User: The target is a chitin-binding type-1 domain-containing protein from Pezizomycotina: MSTIPEIDVCGVNSNGNSCPGAGSGGYYYRCCSSAGHCGPKNAEQGNEMYCGAGCQPGYGLCDPDRPVPADPTTPPRISTDSTCGPIVNKRCPTGQCCSGSNFCGTGVDFCGAENWCQVNYGTCHK

The starting nanobody is: QVQLVESGGGLVQVGGSLRLSCVVSGSTFSRGSVGWYRQAPGKRREMVADINSLGSAFYAGSVKGRFTISRDNAKKTSYLQMNNVKPEDTGVYYCRLDFRAFYWGQGTQVTVSS

Predicted structure:
């Protein structure tokens, strides 16, 4: 079952946690970056960010050429737990934005295009 | 309301040192990772260093061995110690907190002069 990691700490220097994968085929949150973070978190992030140079084998995958999966075809339900995006197939309540990290909120940090706001799962600033 | 405020930027001579600070308001600091990024004129913003919630640090190759990132969870502050600075270190330095969203500060200018 798909869930959104609240803290995505992974790797040799971070309690040794492994990235579990999430969403379609385990695509999201599958690679442990050199900085000890699991990703990609959303479809707009590139594979290179987490799965490329410096990726930590043994704490997830390091497969940088894997294509972004299609979003679910069923309409997303309204979130009641503040998670959102294609992994959980939830959209944010009216007036909230789905951040690039798959949580609902307000303000430029959730809603800005430069922060990977997810237009299909909430309202984003233009 | 998460807000990040960078400080400590300014003029520094080649080979010199400078310490940047990022103070984070709100209760989410200790659960998130802190990154320092920089942007030179006409270039894309690039990651310089990152420190996760457990204190493990990562550095871009261009600054490894010269810069040190740290965090003090009691003060909700991250520091970037810049040593042996080079002209290519000139730019606006931003801190970012990553917890449920990517929160950015407004930036602090660092200028390395010969």
């Amino acid at each position: 079952m798909s869930t959104i990691p609240e803290i995505d700490v992974c790797g040799v220097n971070s309690n040794g946690n492994s990235c579990p994968g999430a969403g379609s085929g385990g695509y999201y949150y599958r690679c442990c970056s050199s900085a000890g973070h699991c990703g990609p978190k959303n479809a707009e992030q590139g594979n290179e960010m987490y799965c490329g140079a410096g990726c930590q084998p043994g704490y997830g995958l390091c497969d940088p050429d894997r294509p972004v999966p299609a979003d679910p075809t069923t309409p997303p339900r309204i979130s009641t737990d503040s998670t959102c995006g294609p992994i959980v197939n939830k959209r944010c309540p009216t007036g909230q934005c789905c951040s690039g990290s798959n949580f609902c909120g307000t303000g430029v940090d959730f809603c800005g295009a430069e922060n990977w706001c997810q237009v299909n799962y909430g309202t984003c600033h233009k | 309301q998460v807000q990040l405020v960078e400080s400590g930027g300014g003029l520094v001579q080649v080979g010199g040192s400078l310490r940047l600070s990022c103070v984070v308001s709100g209760s989410t600091f200790s659960r998130g990772s802190v990154g320092w990024y920089r942007q030179a004129p006409g270039k894309r913003r690039e990651m310089v260093a990152d420190i996760n919630s457990l204190g493990s640090a990562f550095y871009a190759g261009s600054v490894k061995g010269r810069f040190t990132i740290s965090r003090d969870n009691a003060k909700k502050t991250s520091y970037l110690q810049m040593n042996n600075v080079k002209p290519e270190d000139t730019g606006v330095y931003y801190c970012r907190l990553d917890f449920r969203a990517f929160y950015w500060g407004q930036g602090t200018q660092v200028t390395v002069s010969s």

Where do they meet?

Advisor: All structures and effects on binding here are computed predictions, not laboratory measurements. Numbering is sequential along each chain, without an antibody scheme. The binder's CDR3 lies against target Glu6, Phe103, Asp109, Phe110 and Trp116. Its CDR2 touches target Val9, Ser14, Ala35 and His37, while CDR1 also reaches Glu6 and His37.

User: Binder Arg100 in CDR3 forms a salt bridge with target Glu6, rests on Phe103 and makes a backbone hydrogen bond to Ser99. Could Arg100Ile cost some grip?

Advisor: Yes, the predicted grip loosens, and the design has no reliable pose. Isoleucine cannot pair with an acid, which probably matters here.

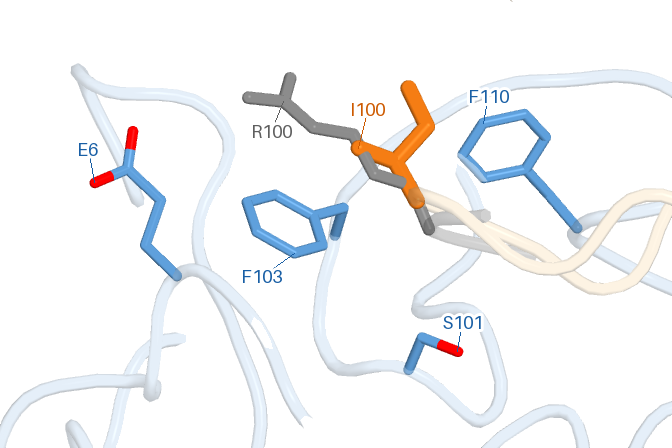
Arg100Ile near target Glu6 and Phe103, with the old side chain gray, the new one orange and target residues blue. Only one of the repeated predictions is pictured each time, with dashes for its possible hydrogen bonds; the discussion ignores those that don't recur across predictions.

User: Binder Asp50 in CDR2 touches target Ala35 and hydrogen-bonds to His37. Would swapping the incumbent, our best design so far, for Asp50Arg improve our hit?

Advisor: No, a predicted setback. The binding arrangement becomes uncertain, perhaps because a long, positive side chain suits His37 less than an acid does.

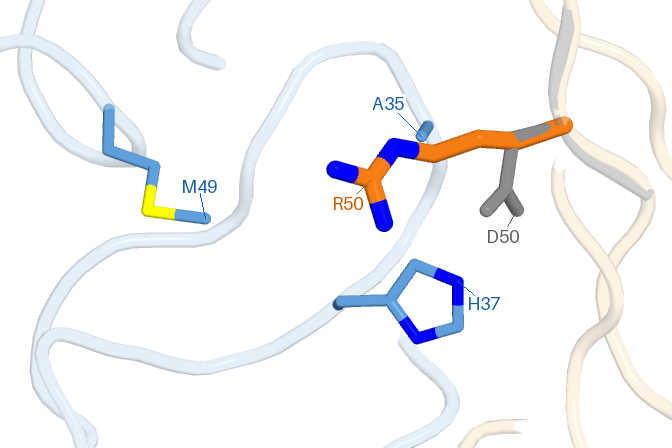
Asp50Arg laid onto the earlier pose, near target Ala35 and His37.

User: Binder Asp98 in CDR3 sits near a like charge, target Asp8. Would Asp98Glu outcompete the incumbent?

Advisor: Plausibly not; they look evenly matched in the prediction, so the incumbent stays. Glutamate gains a salt bridge to target Lys41 but remains near Asp8, and the two effects may offset each other.

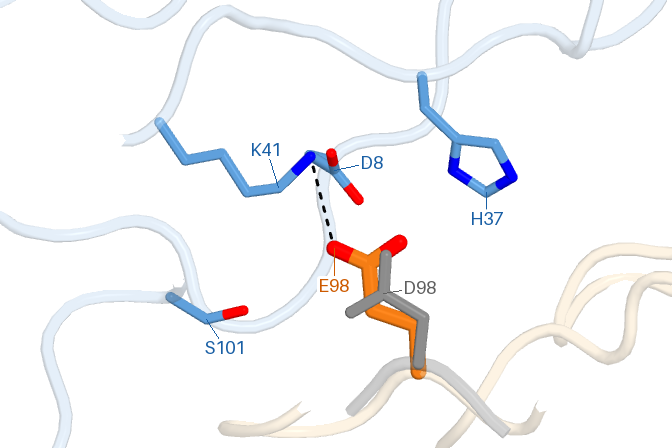
Asp98Glu near target Asp8 and Lys41.

User: Could Asp98Tyr, removing that charge beside target Asp8, cost grip?

Advisor: Yes, the modelled grip loosens, with no dependable pose. The ring may be too bulky, or the acid may be useful near target Lys41.

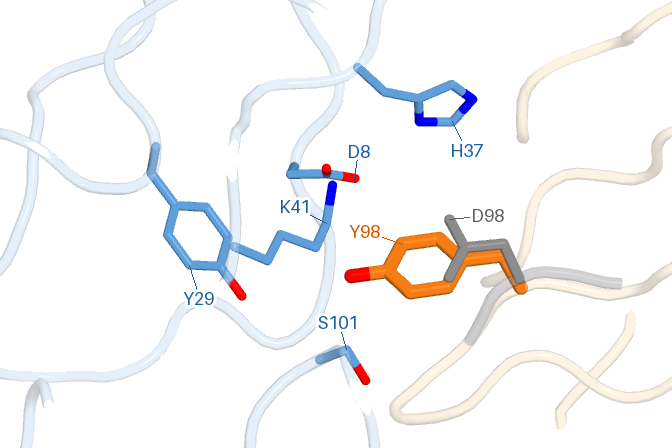
Asp98Tyr near target Asp8, Tyr29 and Lys41.

User: Binder Asn52 in CDR2 hydrogen-bonds to target Ser14. Would Asn52Lys improve our hit?

Advisor: No, it is predicted to be a lateral change, and is not kept. The pose shifts, with lysine lying along target Ala43 to Gln45 and hydrogen-bonding to the backbone there. Binder Arg31 loses target Glu6 and binder Asp50 loses His37, so gains and losses seem to balance.

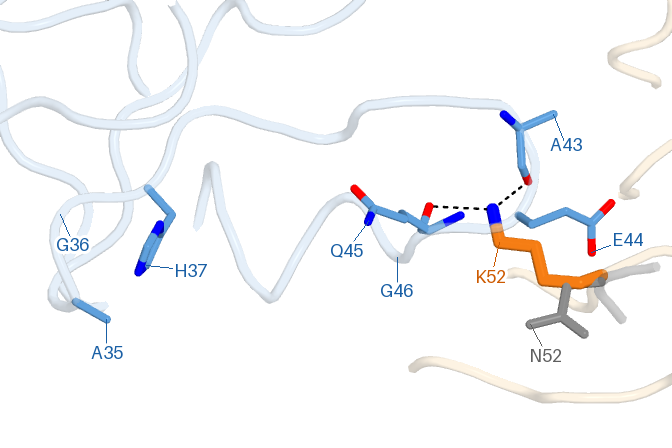
Asn52Lys near target Ala43, Glu44 and Gln45.

User: Would Asp98Arg, reversing the charge next to target Asp8, outcompete the incumbent?

Advisor: No, it is predicted to lose by a wide margin, and no convincing pose emerges. Arginine might attract Asp8, but its bulk and repulsion from target Lys41 could outweigh that.

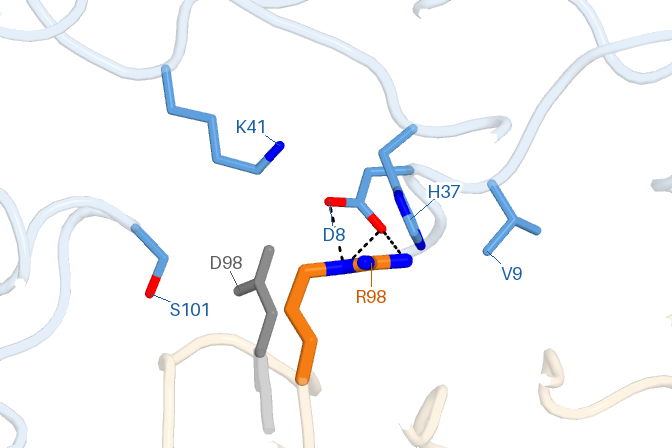
Asp98Arg near target Asp8 and Lys41.

User: Binder Phe102 in CDR3 rests against target Gly100 and Trp116. Could Phe102Ile cost grip?

Advisor: Yes, the computed grip loosens and the placement is uncertain. Isoleucine is also hydrophobic, so the flat aromatic face may be what suits Trp116.

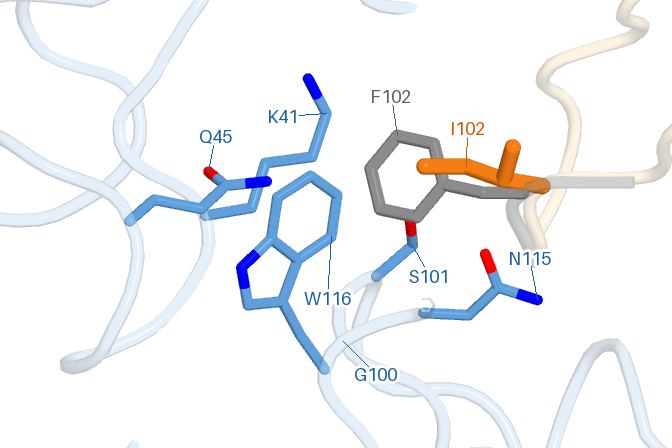
Phe102Ile near target Gly100 and Trp116.

User: Binder Leu54 in CDR2 touches target Val9 and Ser14. Would Leu54Trp improve our hit?

Advisor: No, a predicted setback, without a trustworthy pose. The indole may be too large for this spot.

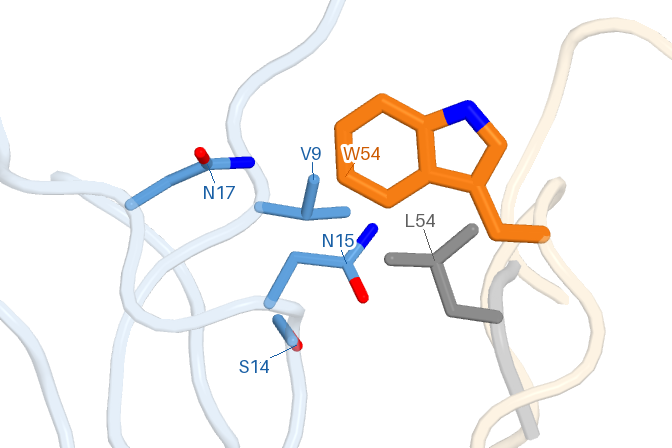
Leu54Trp near target Val9 and Ser14.

User: Binder Ala101 in CDR3 lies against target Asp109 and Phe110. Would Ala101Met outcompete the incumbent?

Advisor: No, it is expected to lose heavily, and its pose is unresolved. Alanine probably fits where a longer side chain would push the loop away.

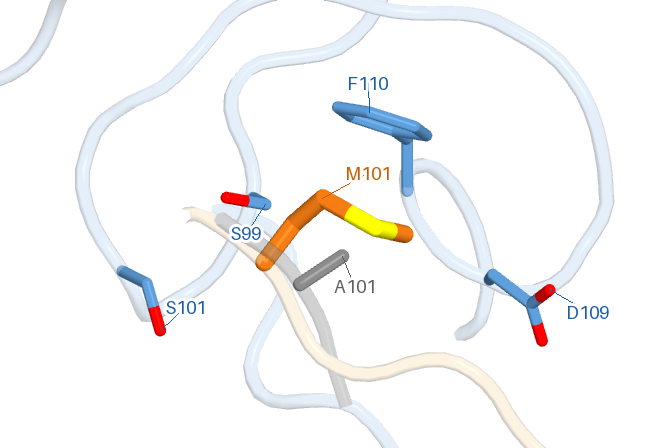
Ala101Met near target Asp109 and Phe110.

User: Binder Tyr59 in CDR2 has no lasting contact with the target. Could Tyr59Leu cost grip?

Advisor: No, the predicted grip tightens greatly, making this the incumbent. Leucine has no lasting contact either. Binder Phe102 gains target Lys41, while binder Asp50 leaves Ala35 and binder Leu54 leaves Val9 and Ser14. These contacts do not explain the gain; the edit may act through the loop's shape.

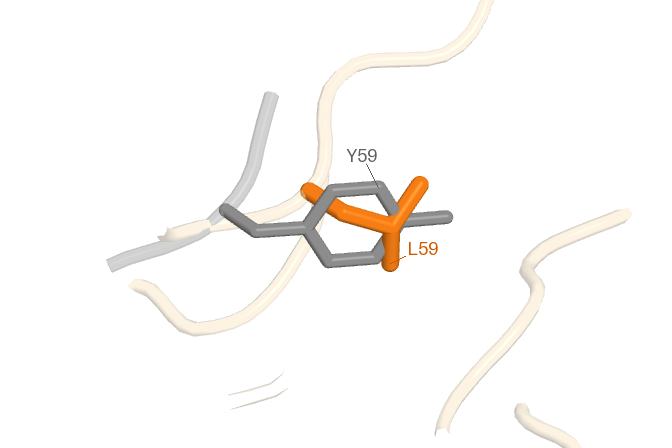
Tyr59Leu, with no target residue close enough to draw.

User: Binder Phe102 now sits against target Lys41 and Trp116. Would Phe102Gln improve our hit?

Advisor: No, a modelled setback. Glutamine keeps Trp116 but loses Lys41, and binder Trp104 loses its backbone hydrogen bond to target Asp109, although binder Leu54 regains its contacts. Again, the ring seems to matter.

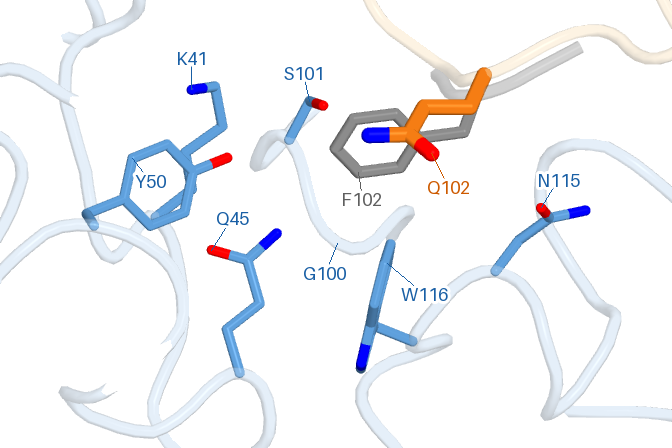
Phe102Gln near target Lys41 and Trp116.

User: Binder Phe58 in CDR2 covers target Ser34 and Ala35. Would Phe58Pro outcompete the incumbent?

Advisor: No, it is predicted to lose badly. Proline retains only Ala35, and binder Phe102 and Trp104 lose contacts with target Lys41 and Asp109, respectively. Its short reach and constrained backbone are likely causes.

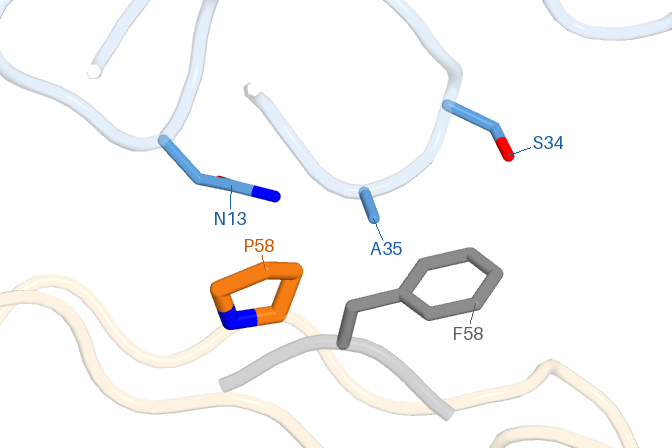
Phe58Pro near target Ser34 and Ala35.

User: Could Phe58Leu, at that same contact with target Ser34 and Ala35, cost grip?

Advisor: No, the predicted grip tightens, and this design becomes the incumbent, retaining Leu59. The pose shifts, and leucine nestles among target Ser33, Ala35, His37, Met49 and Tyr50. In the binder's framework, Tyr37 gains target Glu44 and Gln45, and Arg45 forms a salt bridge with Glu44, while binder Asn52 leaves Val9 and Ser14. Leucine probably fits a hollow that suits neither ring.

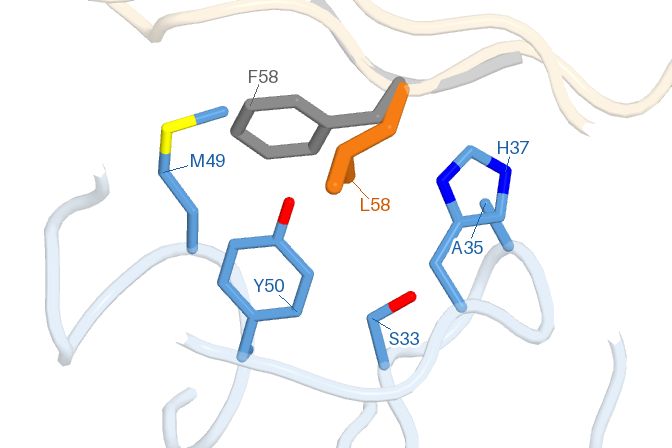
Phe58Leu, with the old binder laid onto the new pose, near target His37, Met49 and Tyr50.

User: Binder Ala57 in CDR2 only grazes target Ala35 and His37. Would Ala57Pro improve our hit?

Advisor: No, a predicted setback. Proline grazes the same residues, but binder Met47 and Trp104 lose their contacts with target Glu44. A stiffer backbone may disturb how the binder sits.

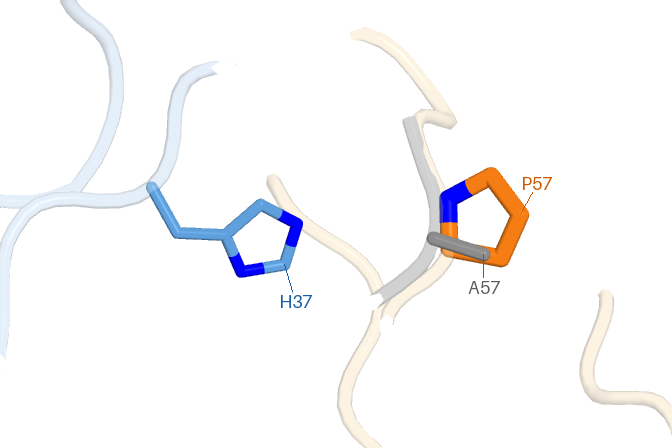
Ala57Pro near target His37.

User: In the incumbent's current pose, binder Asp98 just brushes target Lys41. Would Asp98Tyr outcompete it?

Advisor: No, it is expected to lose by a long way. Tyrosine leans on Lys41, but binder Asn52, Phe102 and Trp104 lose contacts with target Asp8, Asn115 and Glu44, respectively. The bulk seems to unseat other parts of the interface.

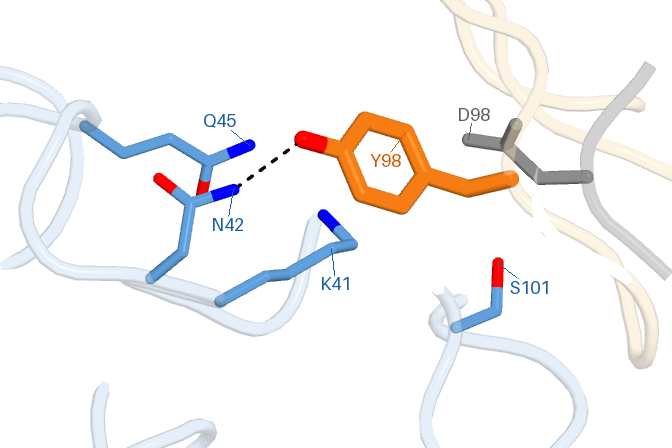
Asp98Tyr near target Lys41 and Gln45.

User: Binder Phe102 now touches target Lys41, Gly100 and Trp116, with a backbone hydrogen bond to Asn115. Could Phe102Arg cost grip?

Advisor: Yes, the computed grip loosens sharply, leaving no credible pose. Losing the ring while placing a positive charge beside Lys41 is the likely reason.

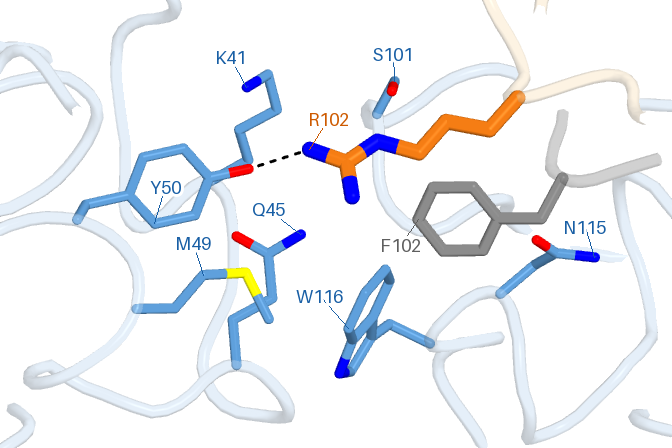
Phe102Arg near target Lys41, Asn115 and Trp116.

User: Binder Asn52 now hydrogen-bonds to the backbone of target Asp8 and Gly36 and touches His37. Would Asn52His improve our hit?

Advisor: No, a large predicted setback. Histidine touches target Val9 and Gly36 and hydrogen-bonds to Ser14 and the Ala35 backbone, but binder Tyr37 and Met47 lose bonds to target Gln45 and Glu44, respectively. In this pose, the ring apparently cannot reproduce the amide's geometry.

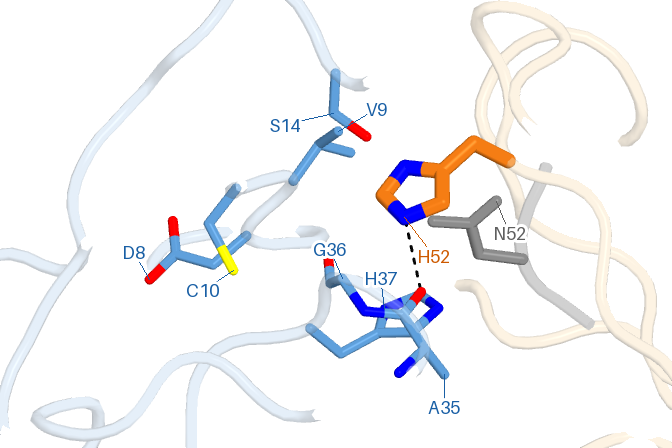
Asn52His near target Asp8, Ser14, Ala35 and Gly36.

User: Binder Asp50 touches and hydrogen-bonds to target His37. Would Asp50Glu outcompete the incumbent?

Advisor: Yes, the prediction suggests it would, and it becomes the incumbent. Glutamate keeps His37, adds hydrogen bonds to target Gln45 and Tyr50, and forms a salt bridge with Lys41. Binder Ser33 also gains a hydrogen bond to target Asp8. The extra reach seems worth bringing the acid near Asp8's like charge.

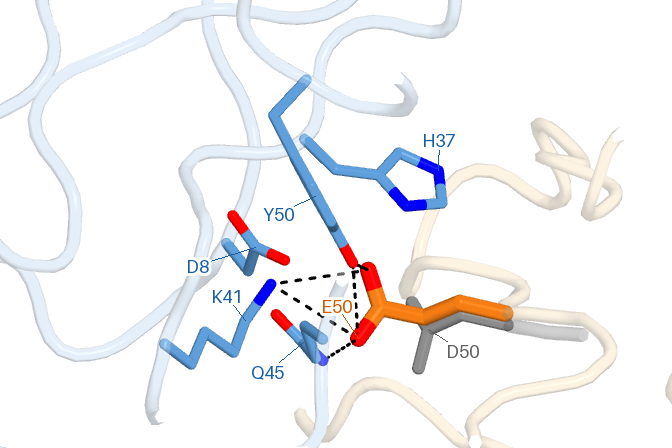
Asp50Glu near target His37, Lys41, Gln45 and Tyr50.

User: Could Glu50Gln, neutralizing the acid that links target His37, Lys41, Gln45 and Tyr50 beside Asp8, cost grip?

Advisor: Yes, the predicted grip loosens greatly, and the pose becomes unreliable. Glutamine is almost the same size, so the negative charge appears to be important.

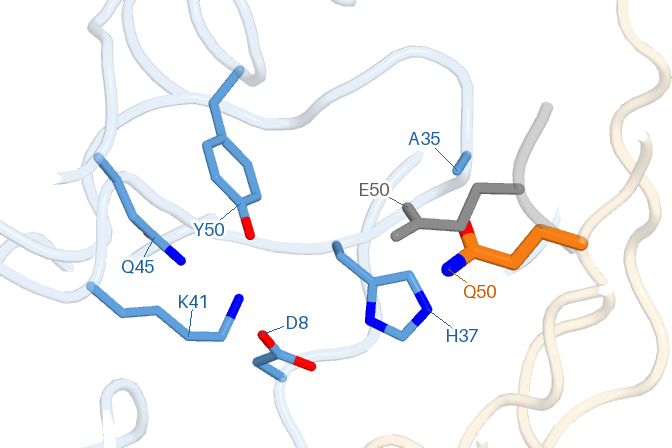
Glu50Gln near target Asp8, His37 and Lys41.

User: Which design is best overall?

Advisor: The one combining Tyr59Leu, Phe58Leu and Asp50Glu, which is predicted to bind far better than the start, with a confidently modelled interface: QVQLVESGGGLVQVGGSLRLSCVVSGSTFSRGSVGWYRQAPGKRREMVAEINSLGSALLAGSVKGRFTISRDNAKKTSYLQMNNVKPEDTGVYYCRLDFRAFYWGQGTQVTVSS

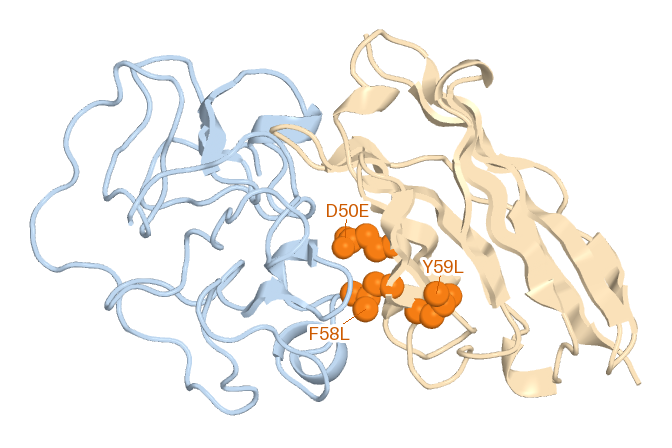
The final complex, with the target pale blue, the binder pale orange and the changed side chains as orange spheres.

User: What does this target want from a binder?

Advisor: The predictions favor glutamate at binder position 50, reaching target His37, Lys41, Gln45 and Tyr50. They favor leucine at 58 against target Met49 and Tyr50, leucine at 59 for apparently indirect reasons, and asparagine at 52 for backbone hydrogen bonds. Binder Tyr37, Arg45, Met47, Arg96 and Trp104 engage target Glu44, though none is edited to test its contribution.

In CDR3, they favor an acid at 98, arginine at 100 for target Glu6, a small residue at 101 against target Asp109 and Phe110, and phenylalanine at 102 against target Trp116.

They disfavor extra bulk at binder positions 54, 98 and 101, proline at 57 or 58, histidine at 52, losing the acid at 50, and arginine at 50, 98 or 102, near target Lys41.